# Tuning a nanobody against a DUF2384 protein

The target is a DUF2384 domain-containing protein from Gammaproteobacteria.

Target sequence: MVMPRRLIMTSSTARVFRPSRRHKKGKGRGGFDPAGIFARLGLVASNREELVAEIRHGLPVNVIDKLTKELAISQQVLLQIIALPTATLTRRRAQKRLTPQESDRVYRVATAYRAALQLFEGDSEAARHWLTEPAKALGGNTPLQHLDTEAGADEVQDLIGRLEHGVIT

Starting nanobody: QVQLQESGGGLVQPGGSLRLSCAASGSLFRYSKVGWYRQAPGKQREPVAISTPRGTTNYAEPVKGRFTISRDNAQNKVYLQMNSLKPEDTAVYYCWLLDMLDPSESWGQGTQVTVSS

A model of the two together, with the target as the first chain:
Amino acid sequence: MVMPRRLIMTSSTARVFRPSRRHKKGKGRGGFDPAGIFARLGLVASNREELVAEIRHGLPVNVIDKLTKELAISQQVLLQIIALPTATLTRRRAQKRLTPQESDRVYRVATAYRAALQLFEGDSEAARHWLTEPAKALGGNTPLQHLDTEAGADEVQDLIGRLEHGVIT
Amino acid sequence: QVQLQESGGGLVQPGGSLRLSCAASGSLFRYSKVGWYRQAPGKQREPVAISTPRGTTNYAEPVKGRFTISRDNAQNKVYLQMNSLKPEDTAVYYCWLLDMLDPSESWGQGTQVTVSS
Repeated sequence: MVMPRRLIMTSSTARVFRPSRRHKKGKGRGGFDPAGIFARLGLVASNREELVAEIRHGLPVNVIDKLTKELAISQQVLLQIIALPTATLTRRRAQKRLTPQESDRVYRVATAYRAALQLFEGDSEAARHWLTEPAKALGGNTPLQHLDTEAGADEVQDLIGRLEHGVIT
Repeated sequence: QVQLQESGGGLVQPGGSLRLSCAASGSLFRYSKVGWYRQAPGKQREPVAISTPRGTTNYAEPVKGRFTISRDNAQNKVYLQMNSLKPEDTAVYYCWLLDMLDPSESWGQGTQVTVSS
């Protein structure tokens, strides 16, 4: 049920991984949201198991508004990346929740933003800029555009991992 | 597109100091990792010191405490202050830049550092 690659996207970089760093004082929390991205999106989860349960239940629809604000992009751009038609969003606002599949696509975008933010060591302006600049390594697409498929998101995570280690191959 | 021009290499006695400089053109340091690699005769090129866009520094273990990297984002320059030099530091030192926006590596031509008594 859990989407391993997305939840562990970290294995390419994060494989890096992730040593235990103690910059956060929460206990039991964990480094699963060290930059507070999911908290800022309104996800009430203090560990991976709770986060998976939230995705499986369906994220609150207002996550769309919070994510567009975090990325400084229009709603139309985000809806295109997650393949969510405007009419469908209108229905989800009345229902107040996204489906699990829609939630997983939102999580994919949020996770890539978190990885870009980590790459730039918390500089959100640089992370957003990186996500919206065309890159030859992505065939001229922006990293954000590449998130419209799982394979494209994997490619973005691989690129972030290579940039974190200072090697391009 | 990015061109790197190094200076500051030379011959120095053990225990001495040198300061390497590298000027970059065609790139903004805010979106680039920059640093220094070295290659001794018969060895593979190895990283010496790397500075991230936000200014975090990483050093190879043999040079920690003796070498200091610094960067000037406004002038697109990176420096390597090398103190307490040892014969083992003898190598060609290369300036290195990783443009993270349109990912590509750039290398300088190298500058010789020789530490000899």

The site combines hydrophobic helix residues (L119, F120, W130, L159, L163), an acidic patch (E121, D123, E125) and a loop running from E133 to A137. The binder's CDR1 and CDR2 face the acidic patch, while CDR3 covers much of the hydrophobic surface.

Numbering is sequential along each chain, not by antibody convention. Each variant is built on the best design so far, called the template. The structures and binding effects, however plausible, are predictions rather than measurements.

## Y31F, K33R and P103T

Problem: Tag this variant's predicted binding as better, worse or a tie.

Solution: Worse, so the template stays. In CDR3, P103 rests against target L159, L163 and I168, whereas the more polar threonine loses I168. In CDR1, F31 adds target F120, but R33 loses the lysine's hydrogen bonds to the L163 and E164 backbone. The binder shifts, and its D102 leaves target K136. No single mutation can be blamed.

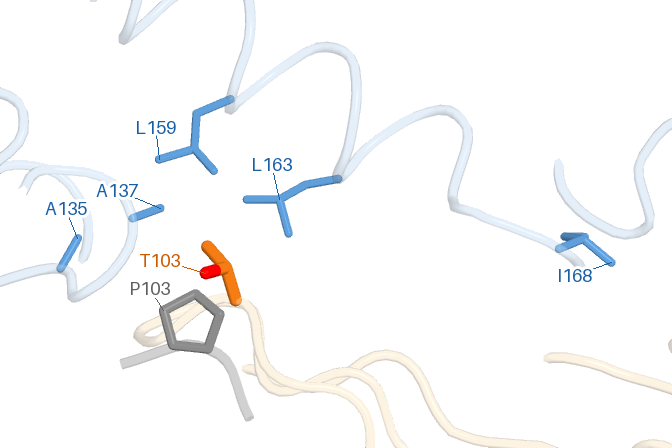
P103T, with the old side chain gray, the new one orange, and target residues including L159, L163 and I168 blue. Here and below, any dashes link polar atoms that lie close in one sampled model; the text counts only contacts that most of the models share.

## R54K

Problem: Is R54K expected to increase affinity for the target?

Solution: Yes, an increase is expected, and K54 enters the template. Both residues at this CDR2 position lie against target E121 and hydrogen-bond to its backbone. Lysine keeps the positive charge but gives up contact with target D123, and binder D102 loses its bond to the target's K136 backbone. These contacts do not explain the gain.

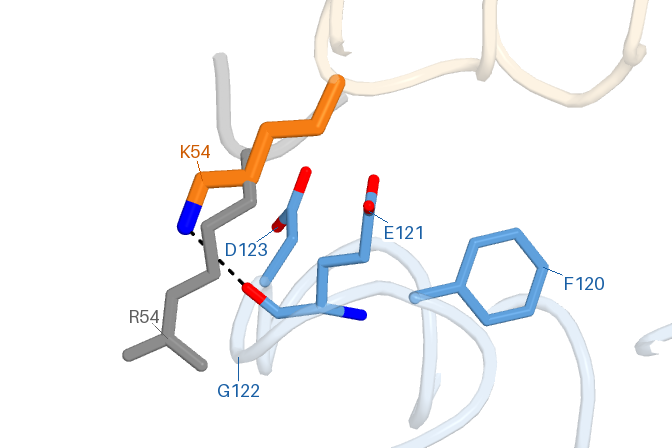
R54K beside target F120, E121, G122 and D123.

## L28I and L101N

Problem: Suppose both mutations are introduced. What happens to binding?

Solution: It is predicted to improve, and both are kept. CDR1 position 28 has no lasting target contact either way. In CDR3, L101 lies against target H129, W130 and E133; asparagine retains W130 and hydrogen-bonds to its backbone. As the binder shifts, its Y31 bonds to target E125 and its D102 backbone to that of A137, though K33 loses target E164 and L98 loses L163. A small amide may suit this accessible backbone better than leucine does.

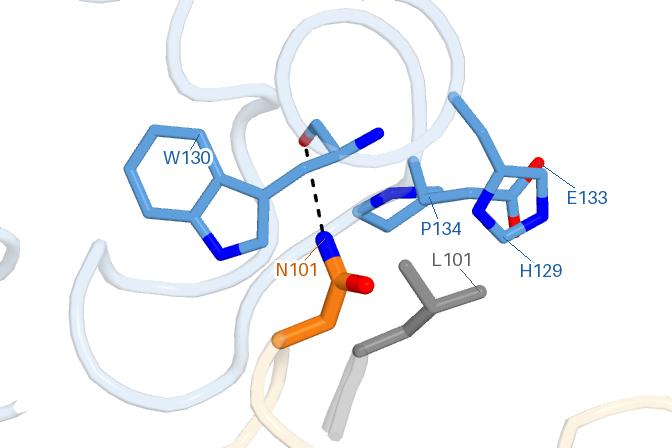
L101N beside target H129, W130, E133 and P134.

## N58D

Problem: Would N58D likely compromise the binder's hold?

Solution: Unlikely; the predicted hold stays about the same, and the template is unchanged. The pose moves, but neither residue at this CDR2 position steadily touches the target, which may be why the added charge matters little.

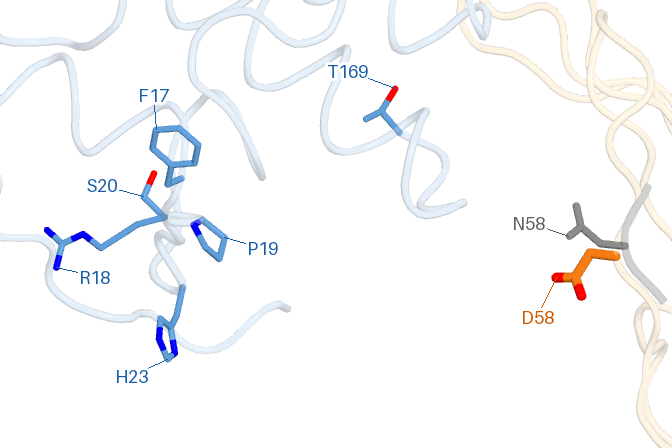
N58D with target F17, R18, P19 and S20.

## R30I and D102P

Problem: Is this variant's predicted binding better, worse or tied?

Solution: Far worse, and neither mutation is kept. In the template, CDR1 R30 forms salt bridges with target D123 and E125, while CDR3 D102 touches K136 and pairs backbones with A137. The variant cannot be placed reliably, so its contacts are unknown. Isoleucine removes the charge, and proline constrains the backbone and removes its NH; either could be costly.

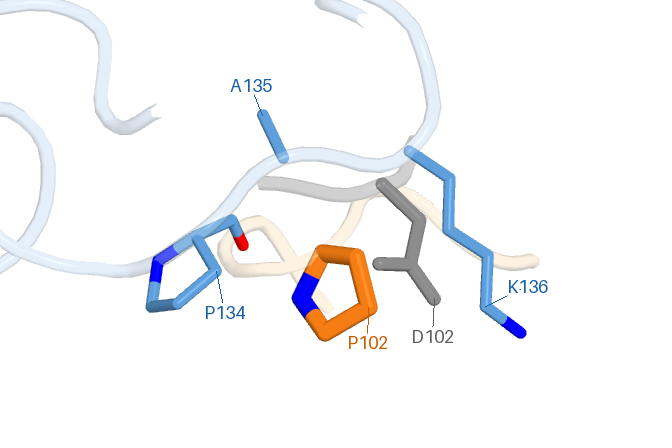
D102P laid onto the template's pose, with target P134, A135 and K136.

## T56R, N58H and M100V

Problem: Are these mutations expected to raise affinity?

Solution: No; a large decrease is expected, and the template stands. In CDR2, R56 replaces threonine's hydrogen bond to target E121 with a salt bridge, and H58 finds no steady partner. In CDR3, M100 nestles against target L119, F120 and L163; valine trades L119 for packing against W130. The binder moves, its N101 losing W130 and its D102 slipping off K136. Short, branched valine may fill this surface poorly, though it is not tested alone.

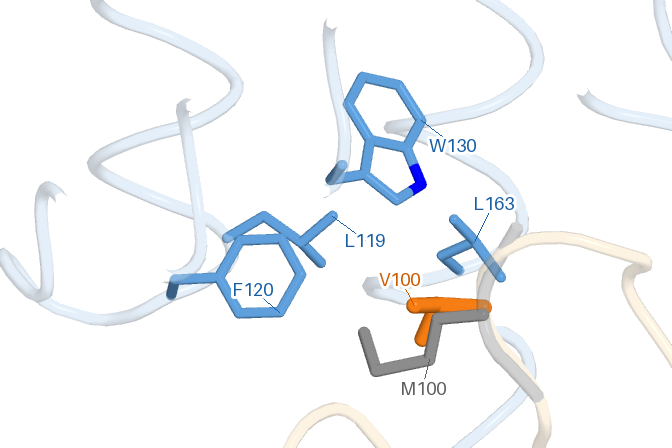
M100V among target L119, F120, W130 and L163.

## K33R, N58D and D99N

Problem: Suppose these mutations are made together. How does binding respond?

Solution: It is predicted to improve, and all three join the template. R33 keeps lysine's bond to the target's L163 backbone, D58 now grazes V16, F17 and R18, and CDR3 position 99 remains without steady contact. The clearer gains lie elsewhere in a shifted pose: framework Y37 meets target T13, K54 meets D123, and N101 bonds to the E133 backbone. Since N58D alone is a tie, the other mutations or the combination probably matter, perhaps indirectly.

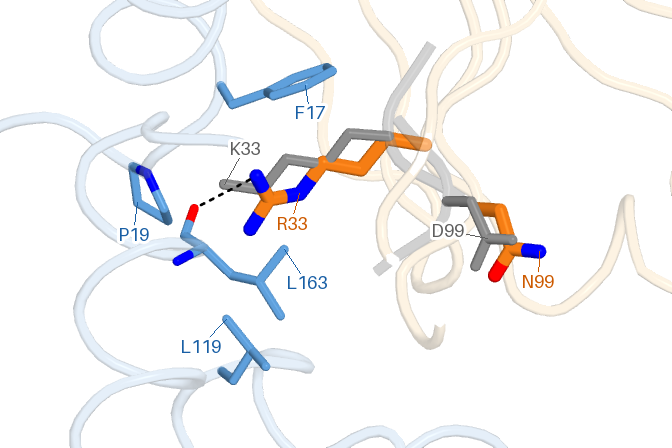
K33R and D99N with target F17, P19, L119 and L163.

## D58N, M100L and N101L

Problem: Would this combination likely compromise the hold?

Solution: Yes, a weaker hold is predicted, so it is dropped. N58 settles against target V16, but L100 loses L119. L101 touches target H129, W130 and E133 without asparagine's hydrogen bonds to the backbone. The pose shifts, and binder L98 loses target I168. Methionine's reach and asparagine's polarity may both be missed.

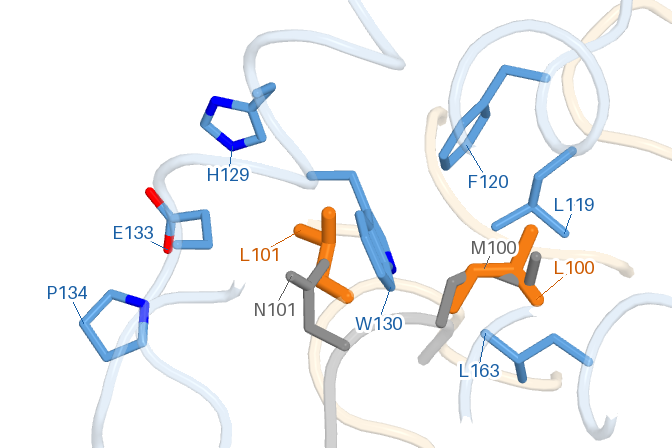
M100L and N101L with target L119, F120, W130 and E133.

## R30Y, Y31F and D102E

Problem: Which tag fits the predicted binding: better, worse or tie?

Solution: Worse, by a wide margin, and the template stays. Y30 leans on target E125 but cannot replace arginine's salt bridges to D123 and E125. F31 keeps tyrosine's contacts with target A126 and H129, and E102 swaps packing against K136 for a backbone bond as the pose shifts. Losing a positive charge beside the acidic patch is a plausible cause.

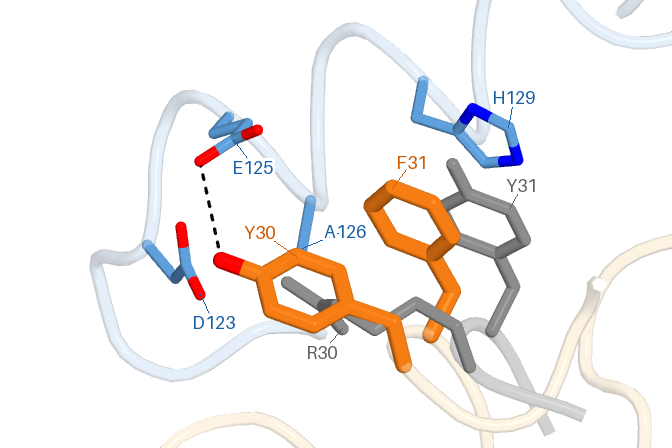
R30Y and Y31F beside target D123, E125, A126 and H129.

## D58H

Problem: Is D58H expected to increase affinity?

Solution: No; little change is expected, and D58 remains. Histidine rests against target F17, which aspartate only brushes, while binder Y37 loses target T13. Position 58 again appears tolerant.

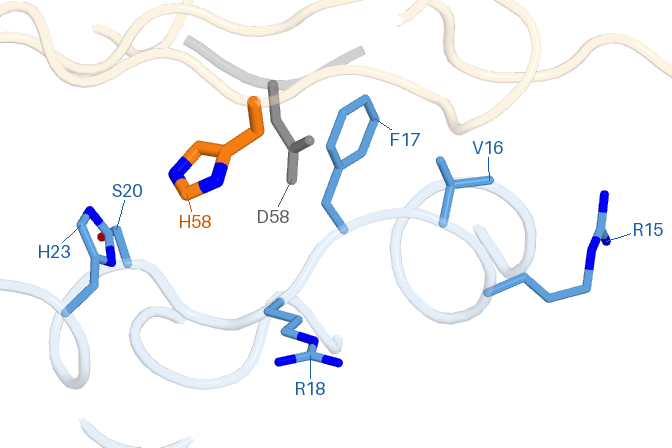
D58H with target V16, F17 and R18.

## P53Q, Y59F and E105T

Problem: Suppose the binder carries these mutations. What happens to binding?

Solution: The prediction hardly changes, and none is kept. In CDR2, P53 touches target F120. Glutamine preserves that contact, reaches A126, and hydrogen-bonds to D123 and the F120 backbone. Binder positions 59 and 105 have no steady contact before or after. Contacts lost by binder Y37, K54 and N101 may offset the new bonds.

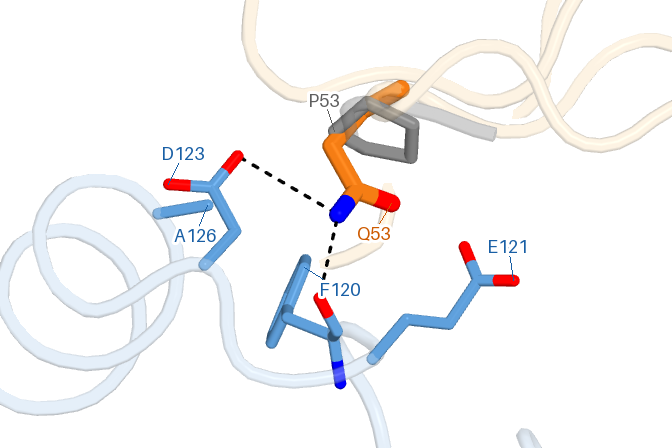
P53Q beside target F120, E121, D123 and A126.

## N101Y and D102V

Problem: Is this pair likely to compromise the hold?

Solution: Yes, a much weaker hold is predicted, and the template stands. Y101 spreads over target H129, W130 and E133 and bonds to H129, but forfeits asparagine's bonds to the W130 and E133 backbone. V102 keeps aspartate's contacts while removing a negative charge beside target K136. Either loss could contribute.

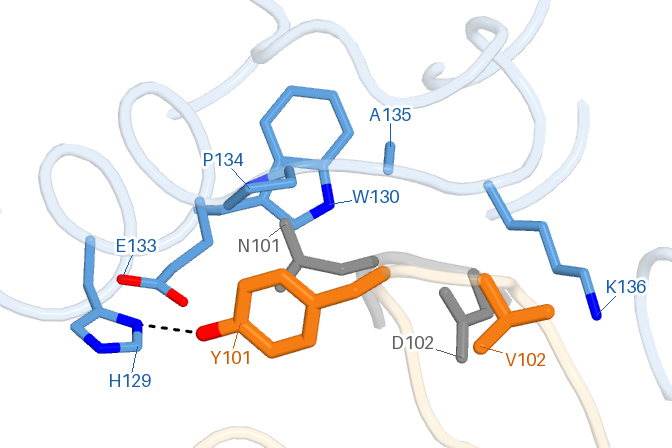
N101Y and D102V with target H129, W130, E133 and K136.

## R33K and P53R

Problem: Tag the predicted result as better, worse or a tie.

Solution: Far worse, so both are discarded. K33 loses the bond to the target's L163 backbone. R53 leaves target F120 and forms salt bridges with D123 and E125, while binder R30 loses D123 in the shifted pose. The new arginine may compete with R30 for the same acids.

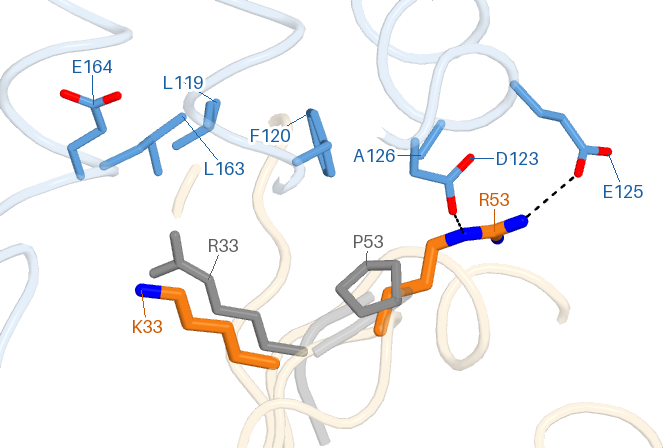
R33K and P53R with target F120, D123, E125 and L163.

## P53V

Problem: Should P53V be expected to raise affinity?

Solution: No; about the same affinity is expected, and P53 stays. Valine contacts target F120 as proline does, although binder Y37 loses target T13 and K54 loses D123. A small nonpolar side chain seems sufficient without proline's ring.

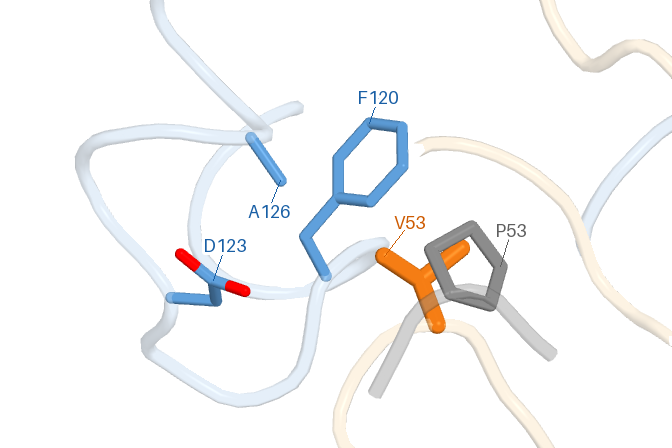
P53V beside target F120, D123 and A126.

## R33M and K54Y

Problem: Suppose both mutations are made. What becomes of binding?

Solution: It is predicted to weaken greatly, and neither is kept. In the template, R33 bonds to the target's L163 backbone and K54 lies against E121 and D123. No dependable pose emerges for the variant, so we can only infer that removing these positively charged hydrogen-bond donors hurts.

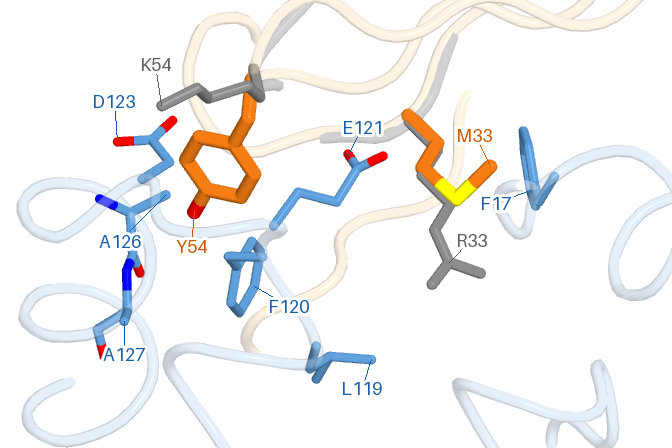
R33M and K54Y laid onto the template's pose, with target L119, F120, E121 and D123.

## What the target wants

The best design carries L28I, K33R, R54K, N58D, D99N and L101N. It has a confidently modelled interface and is predicted to bind far better than the start.

Final sequence: QVQLQESGGGLVQPGGSLRLSCAASGSIFRYSRVGWYRQAPGKQREPVAISTPKGTTDYAEPVKGRFTISRDNAQNKVYLQMNSLKPEDTAVYYCWLLNMNDPSESWGQGTQVTVSS

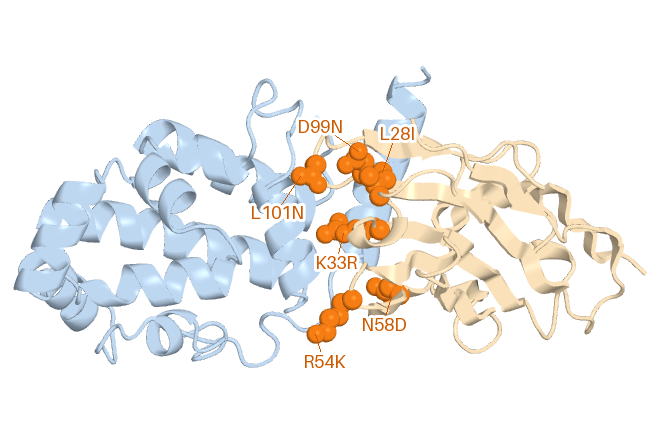
The final complex, with the target pale blue, the binder pale orange and the mutated side chains as orange spheres.

At the acidic patch, the predictions favor positive binder residues R30 and K54, with the hydroxyls of T52 and T56 bonding to target E121. On the hydrophobic surface, they favor long, flexible M100 alongside nonpolar L98 and P103. Where the target offers backbone, they favor hydrogen bonds: binder R33 to L163, N101 to W130 and E133, and the D102 backbone to A137.

Binder position 58 tolerates asparagine, aspartate or histidine, and position 53 accepts residues that keep contact with target F120. The predictions disfavor variants that remove the charge at 30 or at 33 and 54, shorten M100, put threonine at 103 or arginine at 53, or replace N101 and D102 with more hydrophobic residues. Each of these warnings comes from combined mutations, so the individual costs remain uncertain.